# Fitting a helical minibinder to a RusA nuclease

The target is a RusA family crossover junction endodeoxyribonuclease from Faecalibaculum rodentium. The site is a patch of strands and neighbouring loops, with a short helix at its edge.

Target sequence: MKKTKSANGLIEFTIPGKPPRATGQMRKAVRTARGVRFYDPPHVAAARKTLLEGVKVHAPEAPLEGPVKLSCTWAFEAQRKKDCGTWKVTRPDTDNMQKLLKDVMTLAGFWKDDAQVAMETCRKVWTDEPGIAISVELLN

Starting minibinder, 63 residues: SRLERLMREDAEEMARTFEMLARSIRAAAEGEDPEETERQIRFARSLLRAELRRKQARRRAAQ

All structures and binding effects here are computed, not measured. Each trial alters the baseline, the best design so far. Swaps are always in the binder, and target residues are always identified as such.

## The face of helix 2

Problem: What do L21S, Q40N and S46Y do together?

Solution: Predicted binding is far weaker, and the starting design stays. Originally, Q40 hydrogen-bonds to target T14, and S46 to the backbone of target D128 and E129. The variant cannot be placed reliably. Tyrosine may crowd that loop, but this trial cannot single it out.

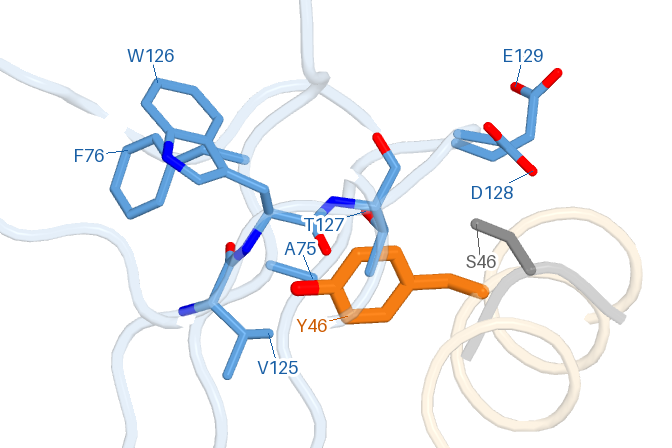
S46Y, overlaid on the earlier pose near target T127, D128 and E129, with the old side chain gray, the new one orange and target residues blue. The close-ups each come from a single predicted structure, whose polar contacts are dashed; the description keeps to bonds found in a majority of the models.

Problem: How about L47F, A50N and R59Q?

Solution: This design ranks better and becomes the baseline. F47 rests against target T73 and A133, which leucine only grazed. N50 hydrogen-bonds to target T127 and the backbone of target G85, as alanine's side chain cannot. Position 59 makes no lasting contact either way. The ring and the amide plausibly both help, though neither is tested alone.

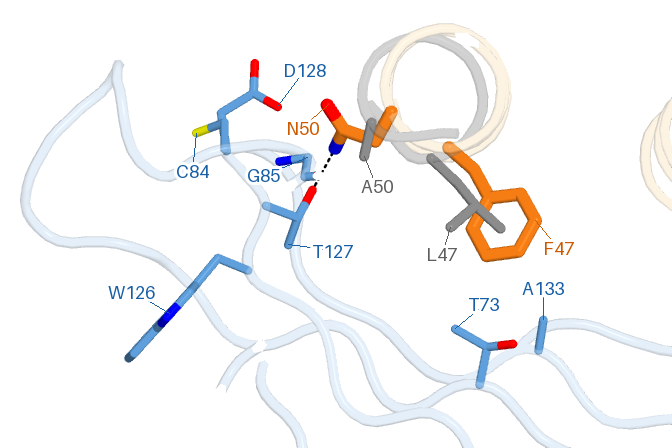
A50N and L47F with target T73, G85, T127 and A133.

## Helix 1 and its neighbours

Problem: Does F18E change anything?

Solution: Computed binding goes up, and E18 is kept. Neither side chain holds a target contact, so the contacts do not explain the gain. Glutamate may simply suit a position away from the interface.

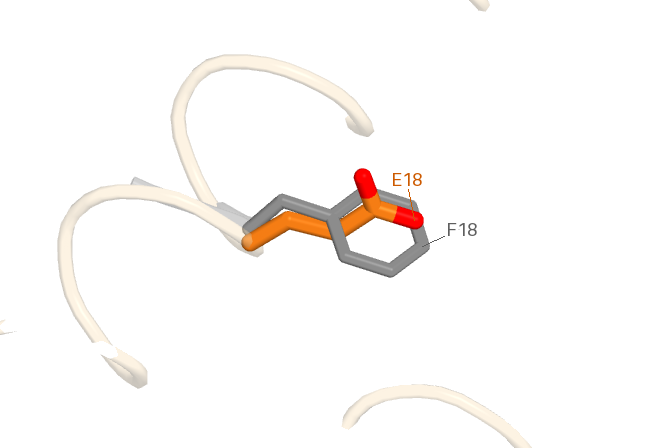
F18E, with no target residue close enough to draw.

Problem: And A27V?

Solution: It ranks about the same, so the baseline keeps alanine. Neither residue engages the target, which may explain why the extra bulk matters little.

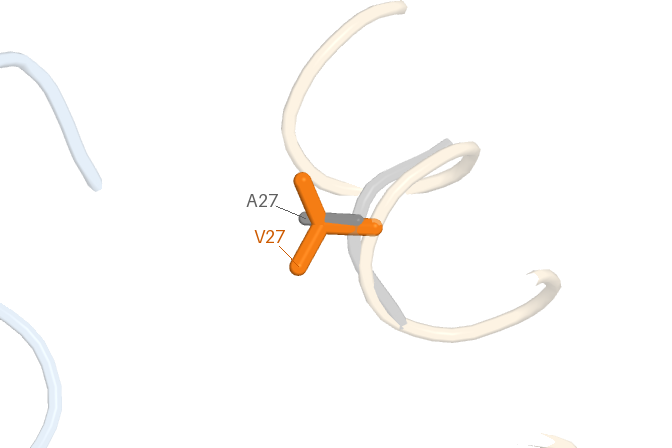
A27V, with no target residue in drawing range.

Problem: What follows from S24E, F43A and N50D?

Solution: The design ranks far worse and is dropped. No trustworthy pose emerges. In the baseline, F43 lies against target T14, P16, P130 and G131, a surface alanine could hardly cover. The other swaps add negative charge near a site that already carries acids, so any of them could contribute.

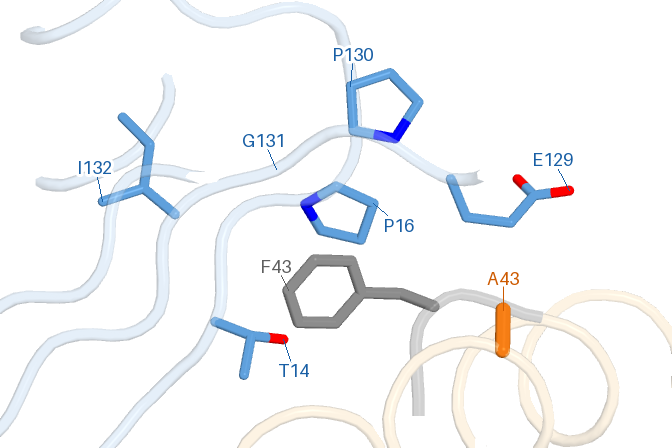
F43A, overlaid on the earlier pose, with target T14, P16, P130 and G131.

Problem: How does R23I fare?

Solution: It is predicted to bind more weakly, so arginine stays. R23 forms a salt bridge with target E12. Isoleucine, short and uncharged, loses touch with the target, which probably accounts for the decline.

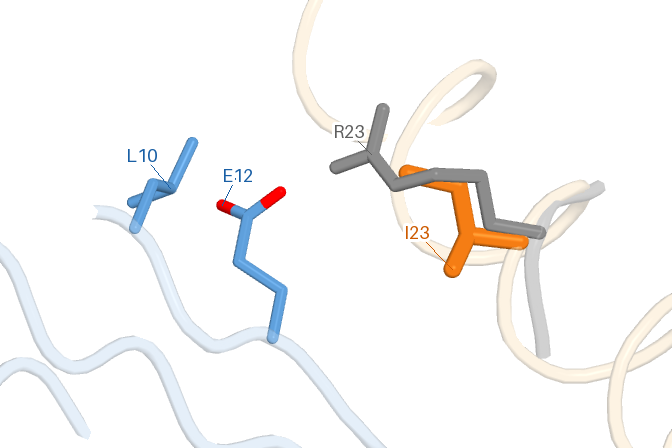
R23I beside target L10 and E12.

Problem: Where do M7R, M20F and R54M take the design?

Solution: They are predicted to stabilize the complex, and all enter the baseline. F20 keeps methionine's contacts with target E12 and T14 and adds target F13 and A133. M54 gives up a backbone hydrogen bond but still nestles against target G85, W87 and V125, without putting a positive charge beside target R123. Position 7 stays clear of the target. Broader packing and less repulsion are both reasonable explanations.

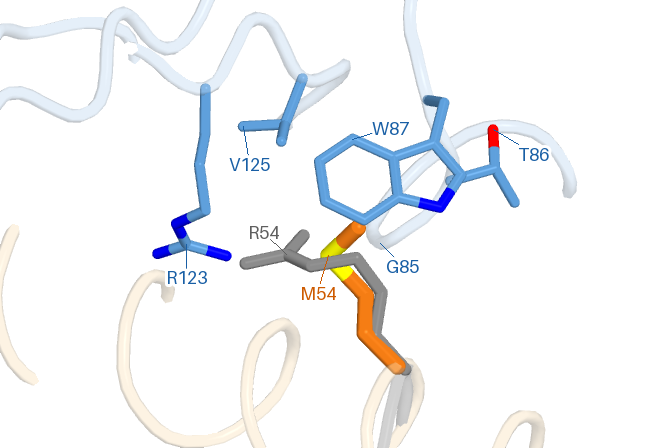
R54M among target G85, W87, R123 and V125.

## Along the target's acidic loop

Problem: What does R42K do?

Solution: Predicted binding is essentially unchanged, and R42 remains. Lysine still leans on target E129 but lacks arginine's salt bridge to it, suggesting that this bridge adds little.

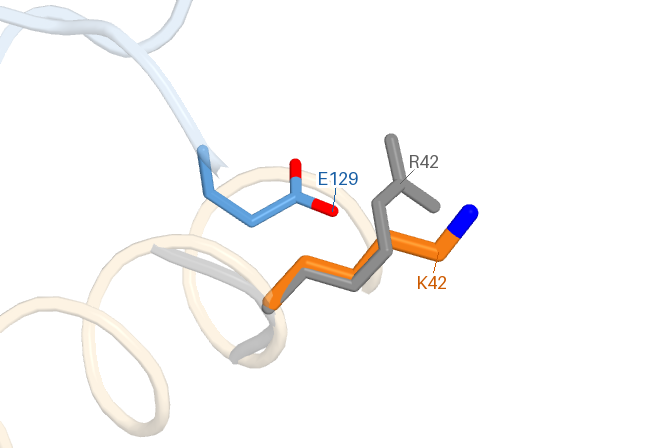
R42K next to target E129.

Problem: What about S46M?

Solution: Computed binding goes down sharply, and serine stays. Its small hydroxyl hydrogen-bonds to target T127 and D128. Methionine touches the loop without making those bonds, and N50 loses its bond to the backbone of target G85. Greasy bulk appears a poor substitute for a close polar fit.

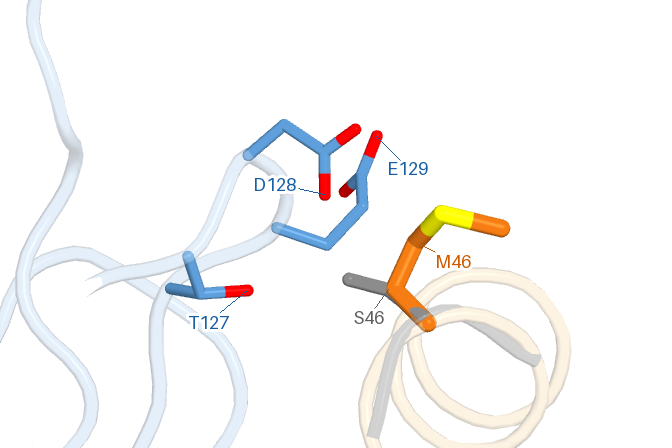
S46M with target T127, D128 and E129.

Problem: How do R23Y, R42T and S46N compare with the baseline?

Solution: They rank far worse and are set aside. N46 preserves serine's hydrogen-bond partners, but the salt bridges to target E12 and E129 vanish, as does the bond from N50 to target G85. Lost charge, a larger residue at 46, or both could be responsible.

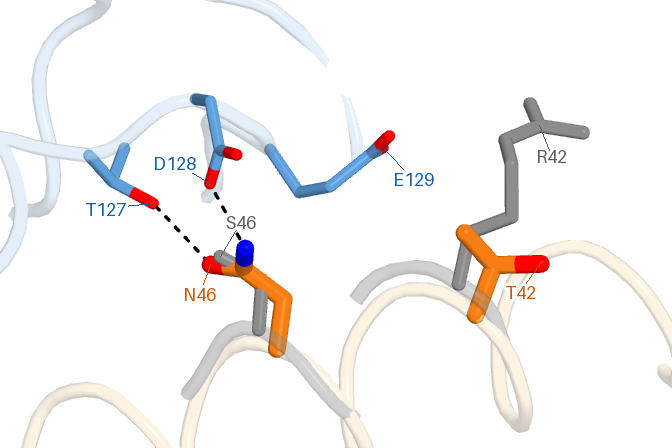
S46N and R42T facing target T127, D128 and E129.

## Around target E12 to P16

Problem: What is the effect of R23W alone?

Solution: Predicted binding is weaker, and the baseline holds. Tryptophan finds new partners in target K2 through K5 but gives up the bridge to target E12. As with isoleucine, the missing charge pair seems to matter, and new packing does not repay it.

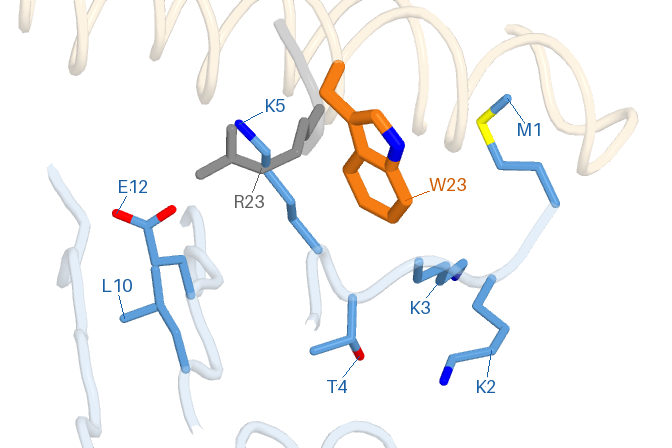
R23W with target K2, K3, T4, K5 and E12.

Problem: What happens with R39L, F43H and E51Q?

Solution: The trio is predicted to destabilize the complex greatly and is discarded. The binder shifts. L39 still touches target P16, but H43 loses target P130, G131 and A133, and Q51 loses the salt bridge to target R123. A smaller, more polar ring may suit this patch poorly, though the causes are entangled.

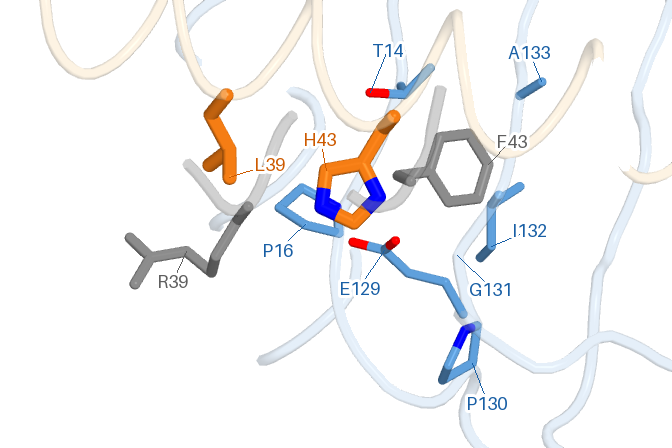
F43H and R39L near target T14, P16, P130 and G131.

Problem: And R23Y with R39E and R49E?

Solution: This trial ranks far worse, leaving the baseline intact. The variant has no dependable pose. Baseline R23 and R49 pair with target E12 and D128, respectively, while R39 lies on target P16. Removing these positive charges and adding negative ones could turn attraction into repulsion.

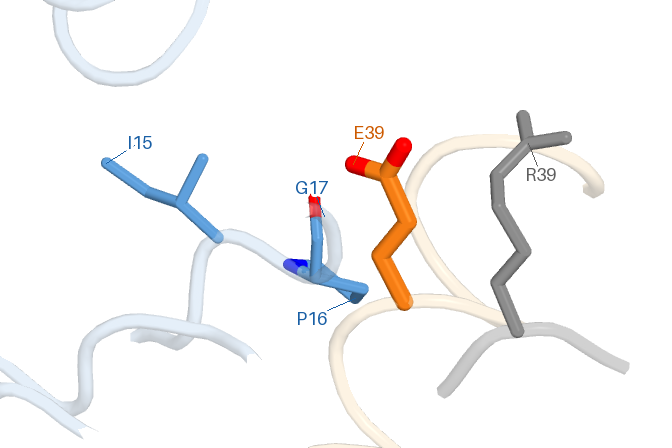
R39E, overlaid on the earlier pose, beside target I15, P16 and G17.

## The middle of helix 2

Problem: Does E51D make a difference?

Solution: It is predicted to bind more weakly, so E51 stays. Aspartate retains the salt bridge to target R123, but binder K55 now sits near that same arginine. The shorter acid may draw like charges together or pair with poorer geometry.

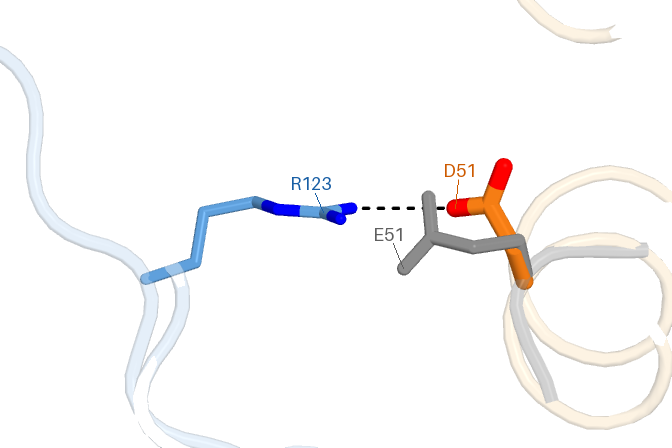
E51D opposite target R123.

Problem: What does S46Y do on its own?

Solution: Computed binding drops steeply, and the swap is rejected. Like methionine, tyrosine contacts target D128 and E129 but forfeits serine's hydrogen bonds; its hydroxyl presumably sits too far out. This swap may therefore have contributed to the first trial's result.

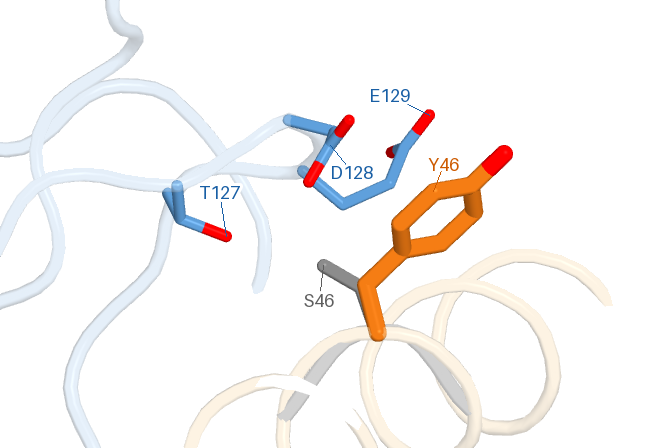
S46Y against target T127, D128 and E129.

## Where helix 2 crosses target P16

Problem: How do E36M, Q40L and F47H fare?

Solution: They rank worse and are not kept. M36 gains packing against target P16, but L40 cannot make glutamine's hydrogen bonds to target T14, and H47 loses target A133. The added nonpolar contact apparently fails to offset the losses.

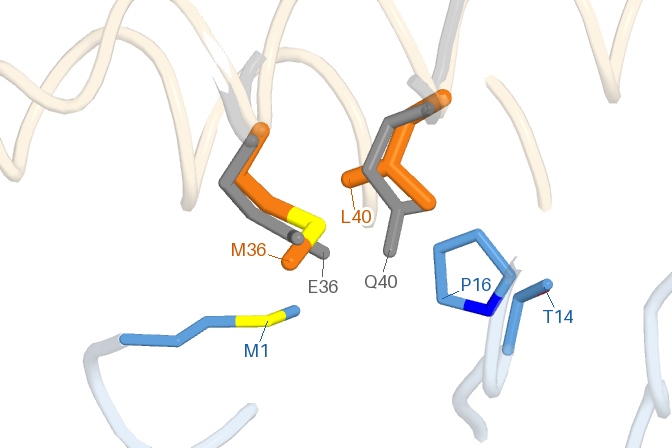
Q40L and E36M with target M1, T14 and P16.

Problem: What comes of R39I, F43L and R49N?

Solution: Predicted binding is much weaker, so the baseline stands. I39 keeps contact with target P16, but L43 no longer reaches target P130, G131 or A133. N49 loses the bridge to target D128, and N50 its bond to target T127. Every trial replacing F43 fares badly, though always alongside other swaps.

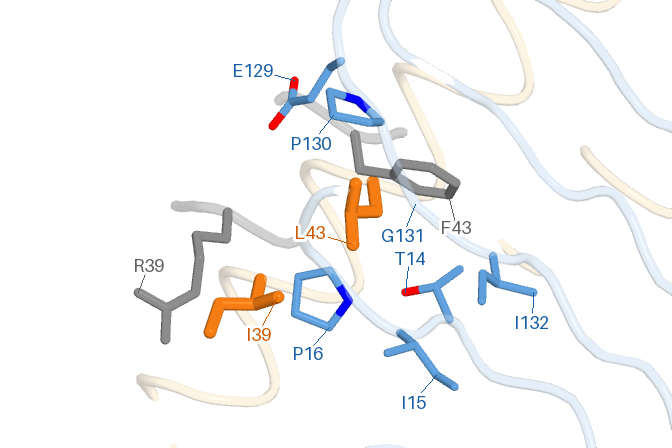
F43L and R39I near target T14, P16, E129 and P130.

Problem: What about R39F by itself?

Solution: It ranks far worse, and arginine remains. The ring touches more of the target, adding target T14 and E129, yet neighbouring Q40 loses its hydrogen bonds to target T14, and F20 slips off target A133. The new packing seems to disturb the fit around it.

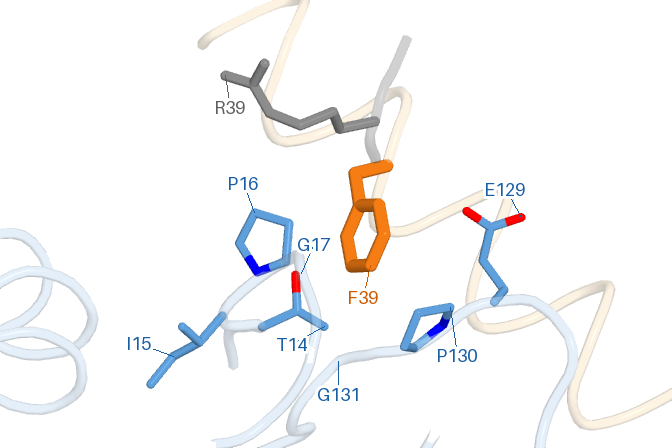
R39F with target T14, P16 and E129.

Problem: Where do S24G, R39Q and R42K lead?

Solution: Computed binding goes down, and none is adopted. Q39 and K42 preserve the arginines' contacts here, while G24 loses a glancing touch on target T14. Elsewhere, Q40 loses its bond to the backbone of target T14, and F43 leaves target P16. Since R42K alone is neutral, suspicion falls on Q39 or on glycine loosening helix 1.

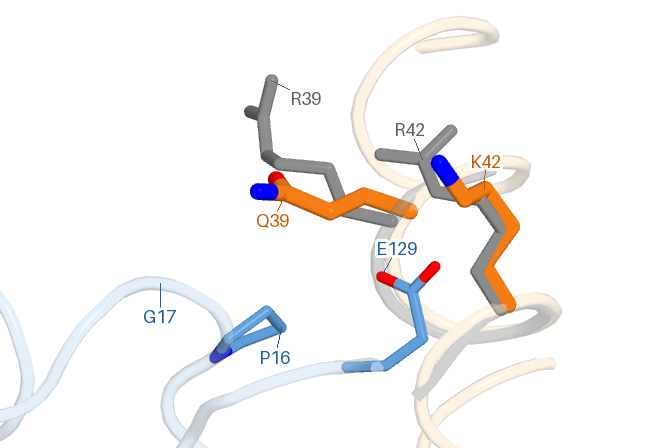
R42K and R39Q beside target P16, G17 and E129.

## The interface as a whole

The best design comes from the seventh trial and carries M7R, F18E, M20F, L47F, A50N, R54M and R59Q. It is predicted to bind far more tightly than the start.

Final sequence: SRLERLRREDAEEMARTEEFLARSIRAAAEGEDPEETERQIRFARSFLRNELRMKQARQRAAQ

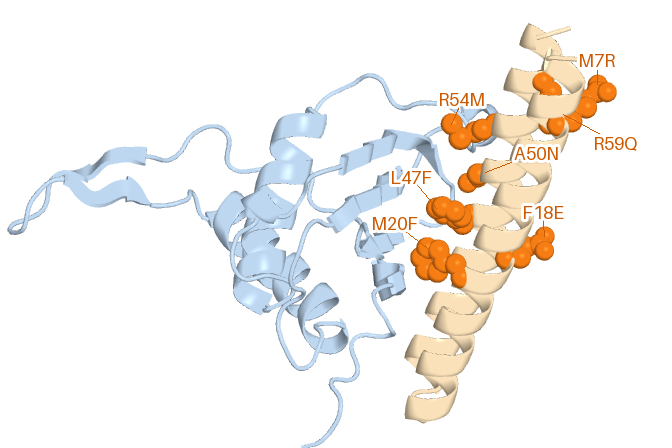
The final complex, with the target pale blue, the binder pale orange and side chains that differ from the start as orange spheres.

What does this target want? The predictions favor phenylalanines at binder positions 20, 43 and 47 over the target's strands, and an uncharged residue such as M54 against target W87, although that evidence comes from combined swaps. They favor small, polar serine at 46 against the acidic loop, with the amides Q40 and N50 bonding to the target on either side.

Among charged residues, they favor R23 opposite target E12, glutamate over aspartate at 51 opposite target R123 and, less certainly, R49 opposite target D128. Arginine is also preferred at 39, over target P16, while 42 tolerates lysine. They disfavor bulk at 46, phenylalanine at 39, hydrophobic replacements at 23 and, probably, positive charge near target R123. Across the site, they tend to disfavor extra packing that costs an existing polar fit.